# Fitting a helical minibinder to a polymerase beta domain

How can a small protein cover exposed hydrophobic side chains while also satisfying the charges and backbone groups that lie between them? That is the problem posed by this site on a DNA polymerase beta domain protein region from the Terrabacteria group. All structures and binding outcomes here come from computer models, not from measurements.

Target sequence: MTTTLNRNFNVPLKKIAEFCHKWEIIEFAVFGSILRDDFSSDSDIDCLVKFSENSYWSLFDRVKMKEELALILNRKVDLVNRKSIENSENWLRKQEILKTNKVIYVKE

Starting binder, 68 residues: SLEEERAFRELSERYNYAVDQAALGPAAVRKEIKELKRIREEAKKYKSEEFQRLAKLVDDEIARLKAQ

Here is the predicted structure of the unmutated complex.
């Protein structure tokens, strides 16, 4: 099953759910150009994820997540921890990301 | 050692945070490159292979961010 995020891009929801289950992600969202008209075939996909409260992932794990997600989406990705953005002092940028992101997976 | 395990975890958390913050834009990218350089220097104080791998990943990330 897929959902359309952009006229030229569909998201494989089942594979995203399996990915989120594997990495203990309880919320998966996209932000940035994928949600706008300037999204192109060369654009990276910006992903915003919320991890379960008790999970811990090393930098090596985060690289592996990014690589797996790029294969699922057939695109270069940036994988961003929502908690890190919520804690940012850059108020204007974090508000833009937190207000305009589109959630495509929520656990249960 | 437990001390080395704690140091590695702390540097790993700092790395993850720095990379996440770079999503906030060009000014954030410049700030996080400086933090990544500090993480690299701290990692080089340790001789184990895990810290050497960490330092290499940091170098690769700095290069990627500079190429943006």
């Amino acid at each position: 099953m897929t959902t359309t995020l952009n006229r030229n891009f569909n998201v494989p929801l089942k594979k995203i759910a399996e990915f989120c289950h594997k990495w203990e992600i309880i919320e998966f969202a996209v932000f940035g150009s994928i949600l706008r008209d300037d999204f192109s075939s060369d654009s990276d996909i910006d992903c915003l994820v919320k991890f379960s409260e008790n999970s811990y992932w090393s930098l090596f794990d985060r690289v592996k997540m990014k690589e797996e997600l790029a294969l699922i989406l057939n695109r270069k990705v940036d994988l961003v921890n929502r908690k890190s953005i919520e804690n940012s002092e850059n108020w204007l940028r974090k508000q833009e990301i937190l207000k305009t992101n589109k959630v495509i997976y929520v656990k249960e | 050692s437990l001390e080395e395990e704690r140091a590695f975890r702390e540097l790993s958390e700092r790395y993850n945070y720095a990379v996440d913050q770079a999503a906030l834009g060009p000014a954030a990218v410049r700030k996080e490159i400086k933090e990544l350089k500090r993480i690299r220097e701290e990692a080089k104080k340790y001789k184990s292979e895990e810290f050497q791998r960490l330092a290499k990943l940091v170098d690769d990330e700095i290069a990627r961010l500079k190429a943006q």

The binder meets the target with its first and third helices. Each round edits the best design so far and is compared with it.

## Round 1: D20->Y

Binder D20, in the first helix, forms a salt bridge with target R62, lies against V80, and hydrogen-bonds to S84 and the N81 backbone. What happens with tyrosine here?

Prediction: The variant is predicted to bind much more weakly, and no reliable bound arrangement emerges. A large neutral ring probably cannot reproduce the small carboxylate's polar bonds.

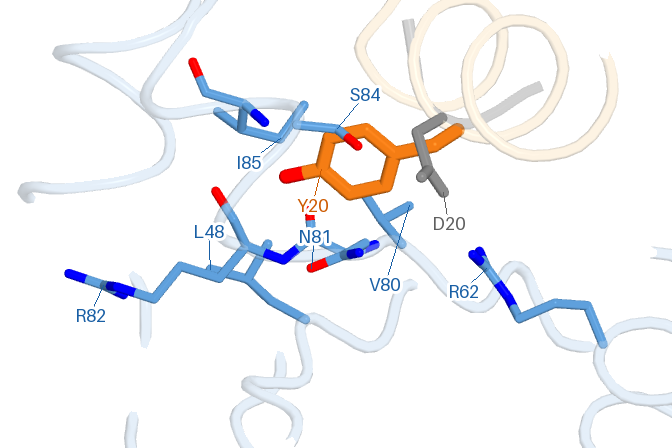
D20->Y laid onto the earlier design's pose, with the old side chain gray, the new one orange, and target residues including R62, N81 and S84 blue. The close-ups each come from a single predicted structure, whose polar contacts are dashed; the text goes by what most predictions agree on, which may be fewer bonds.

## Round 2: L24->Y

One turn along, binder L24 rests against target I85, R93 and K94, and its backbone hydrogen-bonds to R93. How does tyrosine compare?

Prediction: Much weaker binding is expected, and the binder cannot be placed with confidence. The site may lack room for a rigid ring.

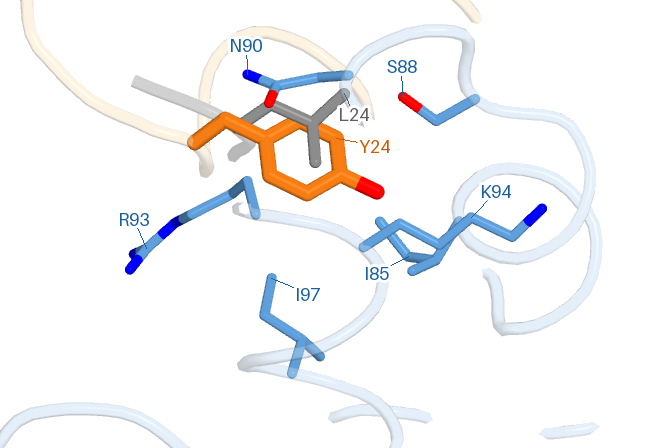
L24->Y beside target I85, R93 and K94.

## Round 3: N16->W

Binder N16, in the first helix, hydrogen-bonds to the target's W57 backbone and touches L59. What does tryptophan do?

Prediction: This design is predicted to bind more tightly, and W16 is carried forward. It contacts target L59, R62 and V63 and bonds to the L59 backbone, while binder S12 loses its own bond there. The indole plausibly helps by covering more surface while still donating a hydrogen bond.

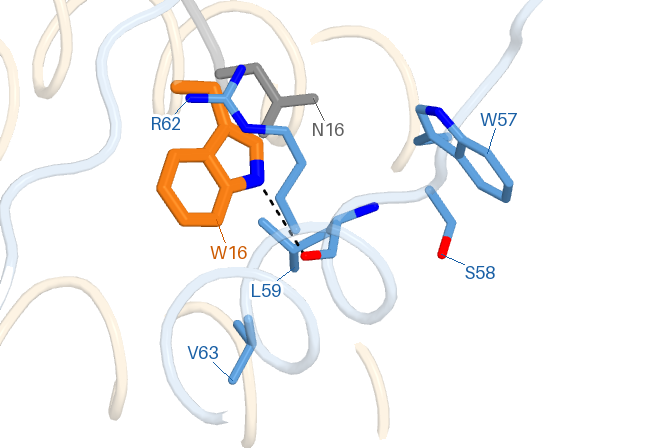
N16->W among target W57, L59, R62 and V63.

## Round 4: D20->H

Binder D20 still bonds to target R62, N81 and S84. How does histidine, a polar ring, fare in its place?

Prediction: Modelled binding is far weaker, with no dependable pose. Like tyrosine, histidine is bulkier than aspartate and lacks its negative charge, and either difference could matter.

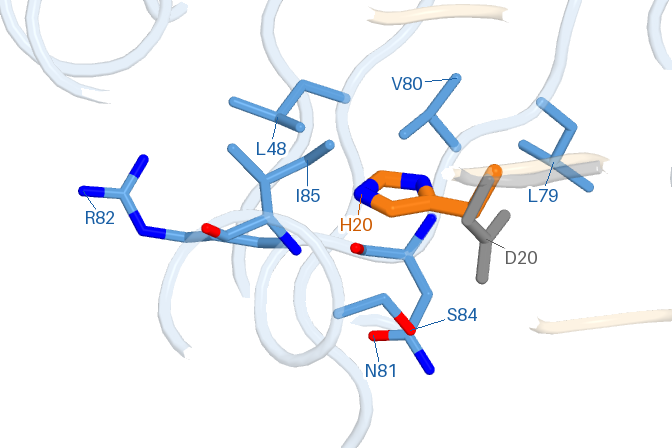
D20->H laid onto the earlier design's pose, near target V80, N81 and S84.

## Round 5: W16->F

Binder W16 covers target L59, R62 and V63 and bonds to the L59 backbone. What follows from switching to phenylalanine?

Prediction: The variant is predicted to bind much more weakly. F16 touches target S58, L59 and R62 but misses V63 and cannot donate the hydrogen bond, suggesting that an aromatic ring alone is insufficient.

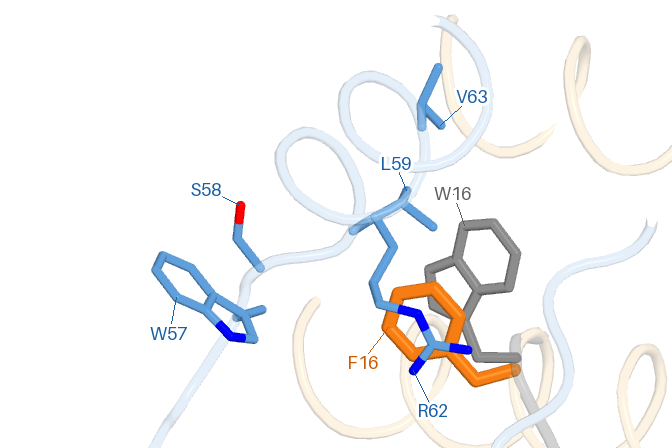
W16->F beside target S58, L59, R62 and V63.

## Round 6: F8->Y, L24->V and L57->G

Binder F8 touches target L59 and F60, while binder L24 meets target I85, R93 and K94. In the third helix, binder L57 contacts target L59 and V63. What is the effect of adding a hydroxyl and trimming both leucines?

Prediction: Computed binding is much weaker. V24 reaches target V80, I85 and I97, but Y8 and G57 only graze the target, and binder W16 loses its hold on target L59. Uncovering that hydrophobic patch is a likely cost, though the edits cannot be judged separately.

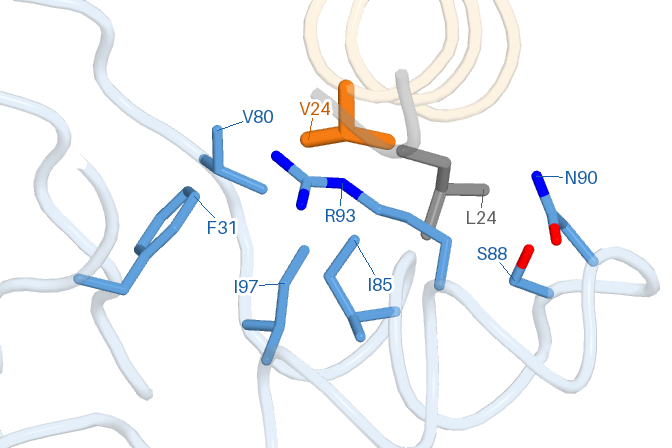
L24->V among target V80, I85, R93 and I97.

## Round 7: Y15->G

Binder Y15, in the first helix, leans on target L59. What if its side chain is removed?

Prediction: The design is predicted to bind more tightly, so G15 joins W16. Glycine hardly reaches target L59, but binder S12 regains its bond to that residue's backbone, and binder W16 trades its own bond for contacts with target F51 and W57. Although glycine usually destabilizes helices, the freed space may let its neighbours settle better.

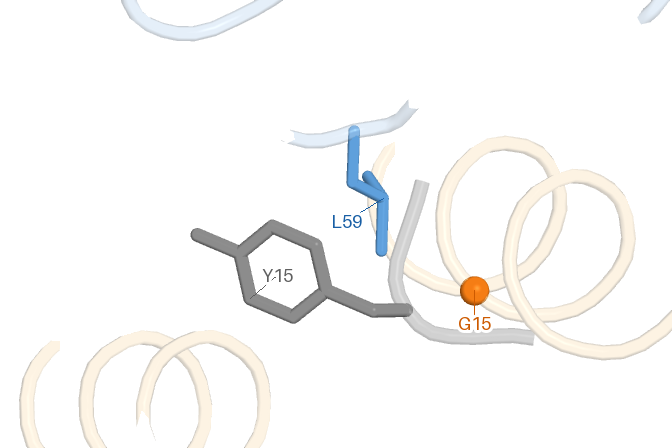
Y15->G next to target L59.

## Round 8: L54->H

Binder L54, in the third helix, sits against target L59 and F60. How does histidine behave there?

Prediction: Far weaker binding is predicted. H54 keeps target L59 but loses F60, and binder S12 loses its hydrogen bond. A polar ring is probably a poor cover for these oily side chains.

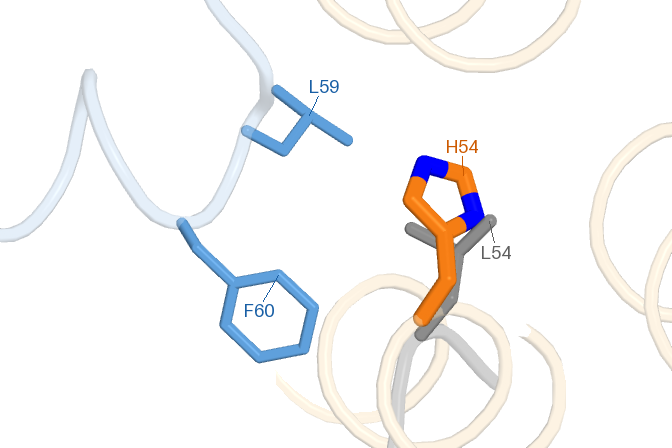
L54->H facing target L59 and F60.

## Round 9: L24->W

Binder L24 now touches target I85 and R93, with a backbone hydrogen bond to R93. What does tryptophan bring?

Prediction: The binder is expected to hold much more weakly. W24 keeps those interactions and adds target I97, so the contacts do not explain the result. As with tyrosine, bulk may be the difficulty.

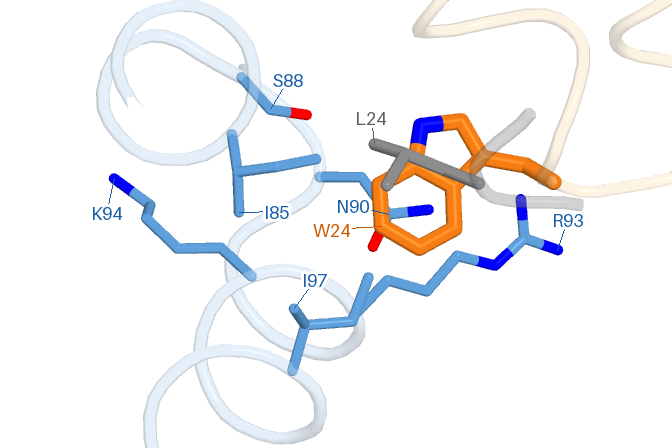
L24->W beside target I85, R93 and I97.

## Round 10: S12->V, G15->Y and L57->V

Binder S12 touches target S58 and bonds to the L59 backbone. Binder G15 skims target L59, and binder L57 covers target L59 and F60. What results from two valines and a restored tyrosine?

Prediction: Together they are predicted to bind the target much more weakly. All three touch target L59, but the binder shifts, losing the serine's bond, two residues' contact with target F60, and the reach of binder W16 to target F51 and W57. Crowding around target L59 is possible, with no single edit clearly responsible.

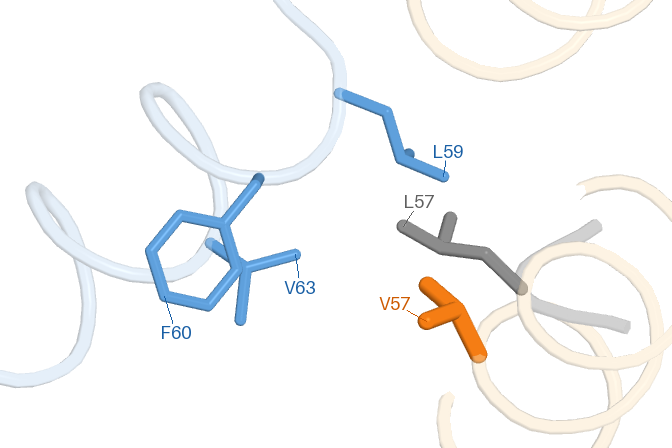
L57->V near target L59, F60 and V63.

## Round 11: W16->N, E50->L and L57->T

Binder W16 spreads across target F51, W57, S58, L59, R62 and M65. In the third helix, binder E50 just brushes target F60, and binder L57 meets target L59 and F60. How do these exchanges balance?

Prediction: The combination is predicted to bind more tightly, and all three edits are kept. N16 bonds to the target's W57 backbone again, L50 settles on target F60, and T57 retains both of leucine's partners. Binder D20 also recovers its salt bridge to target R62. Better coverage of F60 and the restored polar bonds may both contribute, but none of the edits is tested alone.

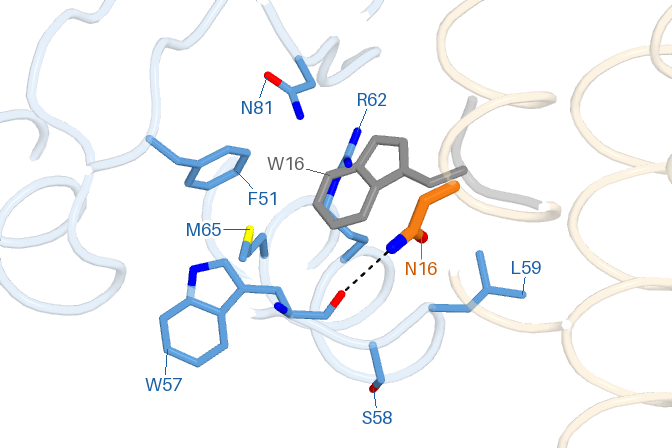
W16->N among target F51, W57, L59 and R62.

## Round 12: N16->Y

Binder N16 again bonds to the target's W57 backbone and touches L59. Where does tyrosine stand?

Prediction: Modelled binding is weaker. Y16 lies against target W57, S58, L59 and R62 without a backbone bond, and R62 pairs with binder E61 instead of D20. As with phenylalanine, ring contact apparently does not make up for the missing hydrogen bond.

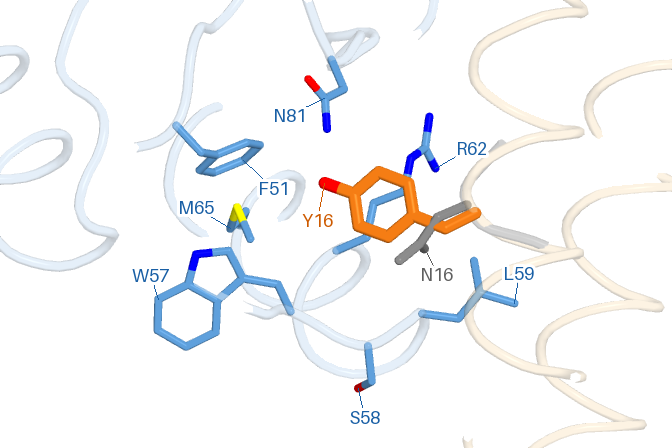
N16->Y beside target W57, S58, L59 and R62.

## Round 13: Q68->K

Binder Q68, in the terminal loop, makes only glancing contact with target D78. What does a positive charge do here?

Prediction: Predicted binding is essentially unchanged, so Q68 stays. K68 forms a salt bridge with target D78, but at a flexible chain end this may barely repay the cost of displacing water.

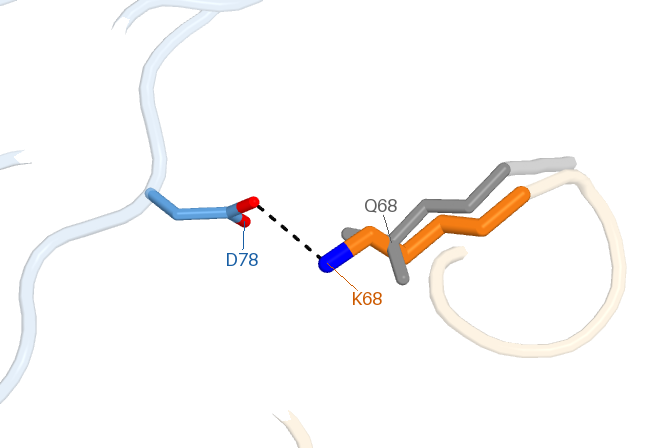
Q68->K next to target D78.

## Round 14: V19->W

Binder V19, in the first helix, scarcely reaches target K66. What happens with a much larger side chain?

Prediction: The variant is predicted to bind more weakly. W19 gains contact with target L59, R62 and V63, and nothing is lost elsewhere, leaving the decline unexplained.

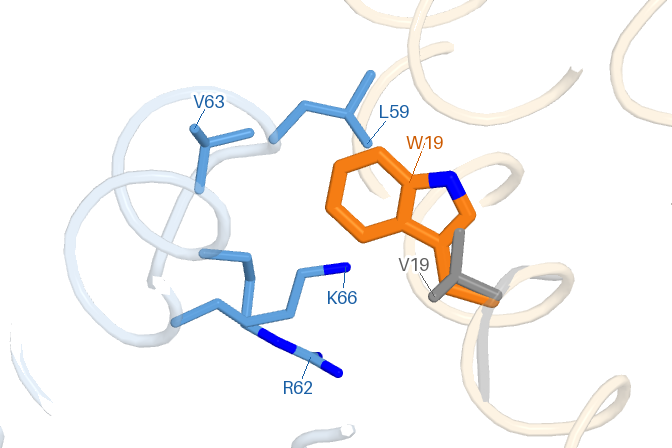
V19->W among target L59, R62, V63 and K66.

## Round 15: S12->L

Binder S12, in the first helix, hydrogen-bonds to the target's L59 backbone. How does leucine compare?

Prediction: Weaker binding is expected. L12 touches target S58 and F60, but binder F8, R9 and Y17 each lose contact with a partner. Although binder N16 picks up a bond to the target's L59 backbone, a small hydroxyl seems to fit this spot better.

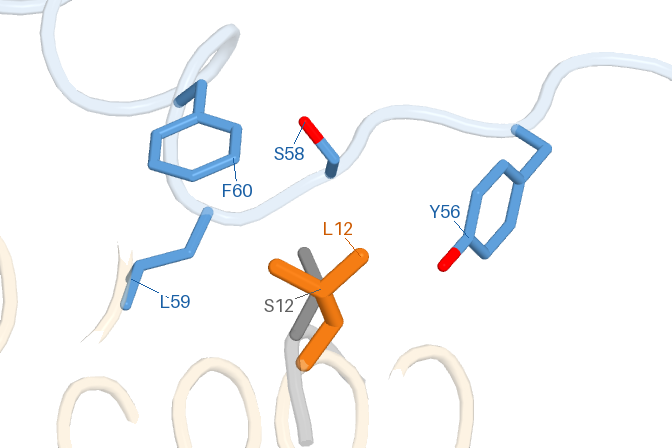
S12->L beside target S58, L59 and F60.

## Round 16: R9->K, A23->I and L54->K

Binder R9 rests on target Y56, binder A23 on target V80, and binder L54 on target L59 and F60. What comes of two lysines and an isoleucine?

Prediction: This design is predicted to bind far more weakly. K9 keeps target Y56 and I23 adds target F31 and D78, but K54 finds no lasting partner, and binder S12 loses its hydrogen bond. Given round 8, losing L54 is a reasonable suspect, though the other edits may contribute.

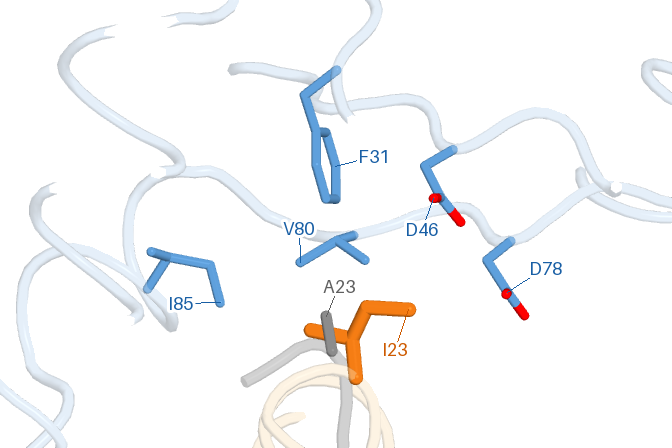
A23->I near target F31, D78 and V80.

## Round 17: V19->Q, D20->Y and L24->T

Binder V19 grazes target K66, binder D20 bonds to target R62, N81 and S84, and binder L24 meets target I85, R93 and K94. What happens when all three change?

Prediction: Computed binding is much weaker, and the pose is too uncertain to assign contacts. D20->Y behaves this way alone in round 1, so it may be sufficient here.

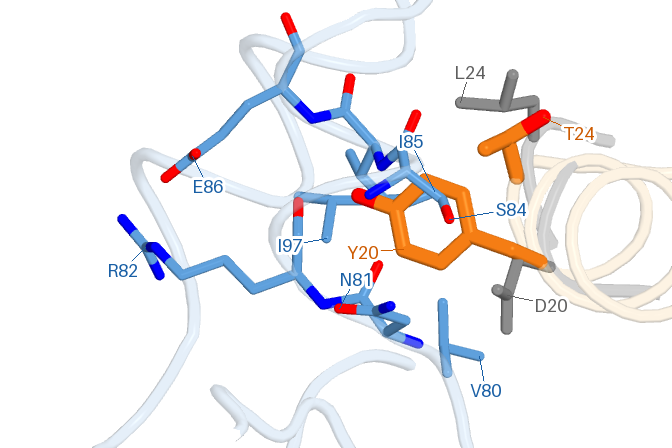
D20->Y and L24->T laid onto the earlier design's pose, near target N81, S84, I85 and I97.

## The resulting design

The best design overall comes from round 11. It differs from the start by Y15->G, E50->L and L57->T, has a confidently modelled interface, and is predicted to bind much more tightly than the starting binder.

Final sequence: SLEEERAFRELSERGNYAVDQAALGPAAVRKEIKELKRIREEAKKYKSELFQRLAKTVDDEIARLKAQ

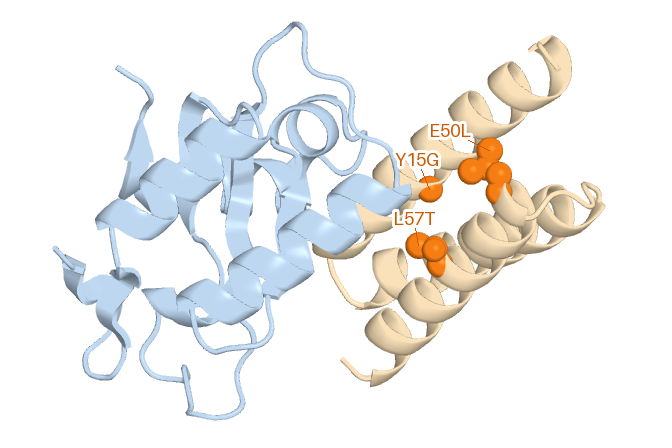
The final complex, with the target pale blue, the binder pale orange, and side chains that differ from the start as orange spheres.

## What this target wants from a binder

The predictions favor hydrophobic cover over target L59 and F60, supplied by binder F8, L50 and L54. Polar or charged replacements at 54 are disfavored, whereas threonine is accommodated at 57. Glycine is preferred to tyrosine at 15.

Beside that patch, the models favor hydrogen bonds to the target backbone, from a small serine at binder position 12 and from asparagine or tryptophan at 16. Phenylalanine and tyrosine at 16 make no such bond and fare worse.

Further along the first helix, they favor aspartate at 20, facing target R62, N81 and S84, and leucine at 24, against target I85 and R93. Every ring tried at either position brings a large predicted loss. Extra contact alone is a poor guide: tryptophan at 19 weakens predicted binding, and a salt bridge at the binder's tail leaves it about the same.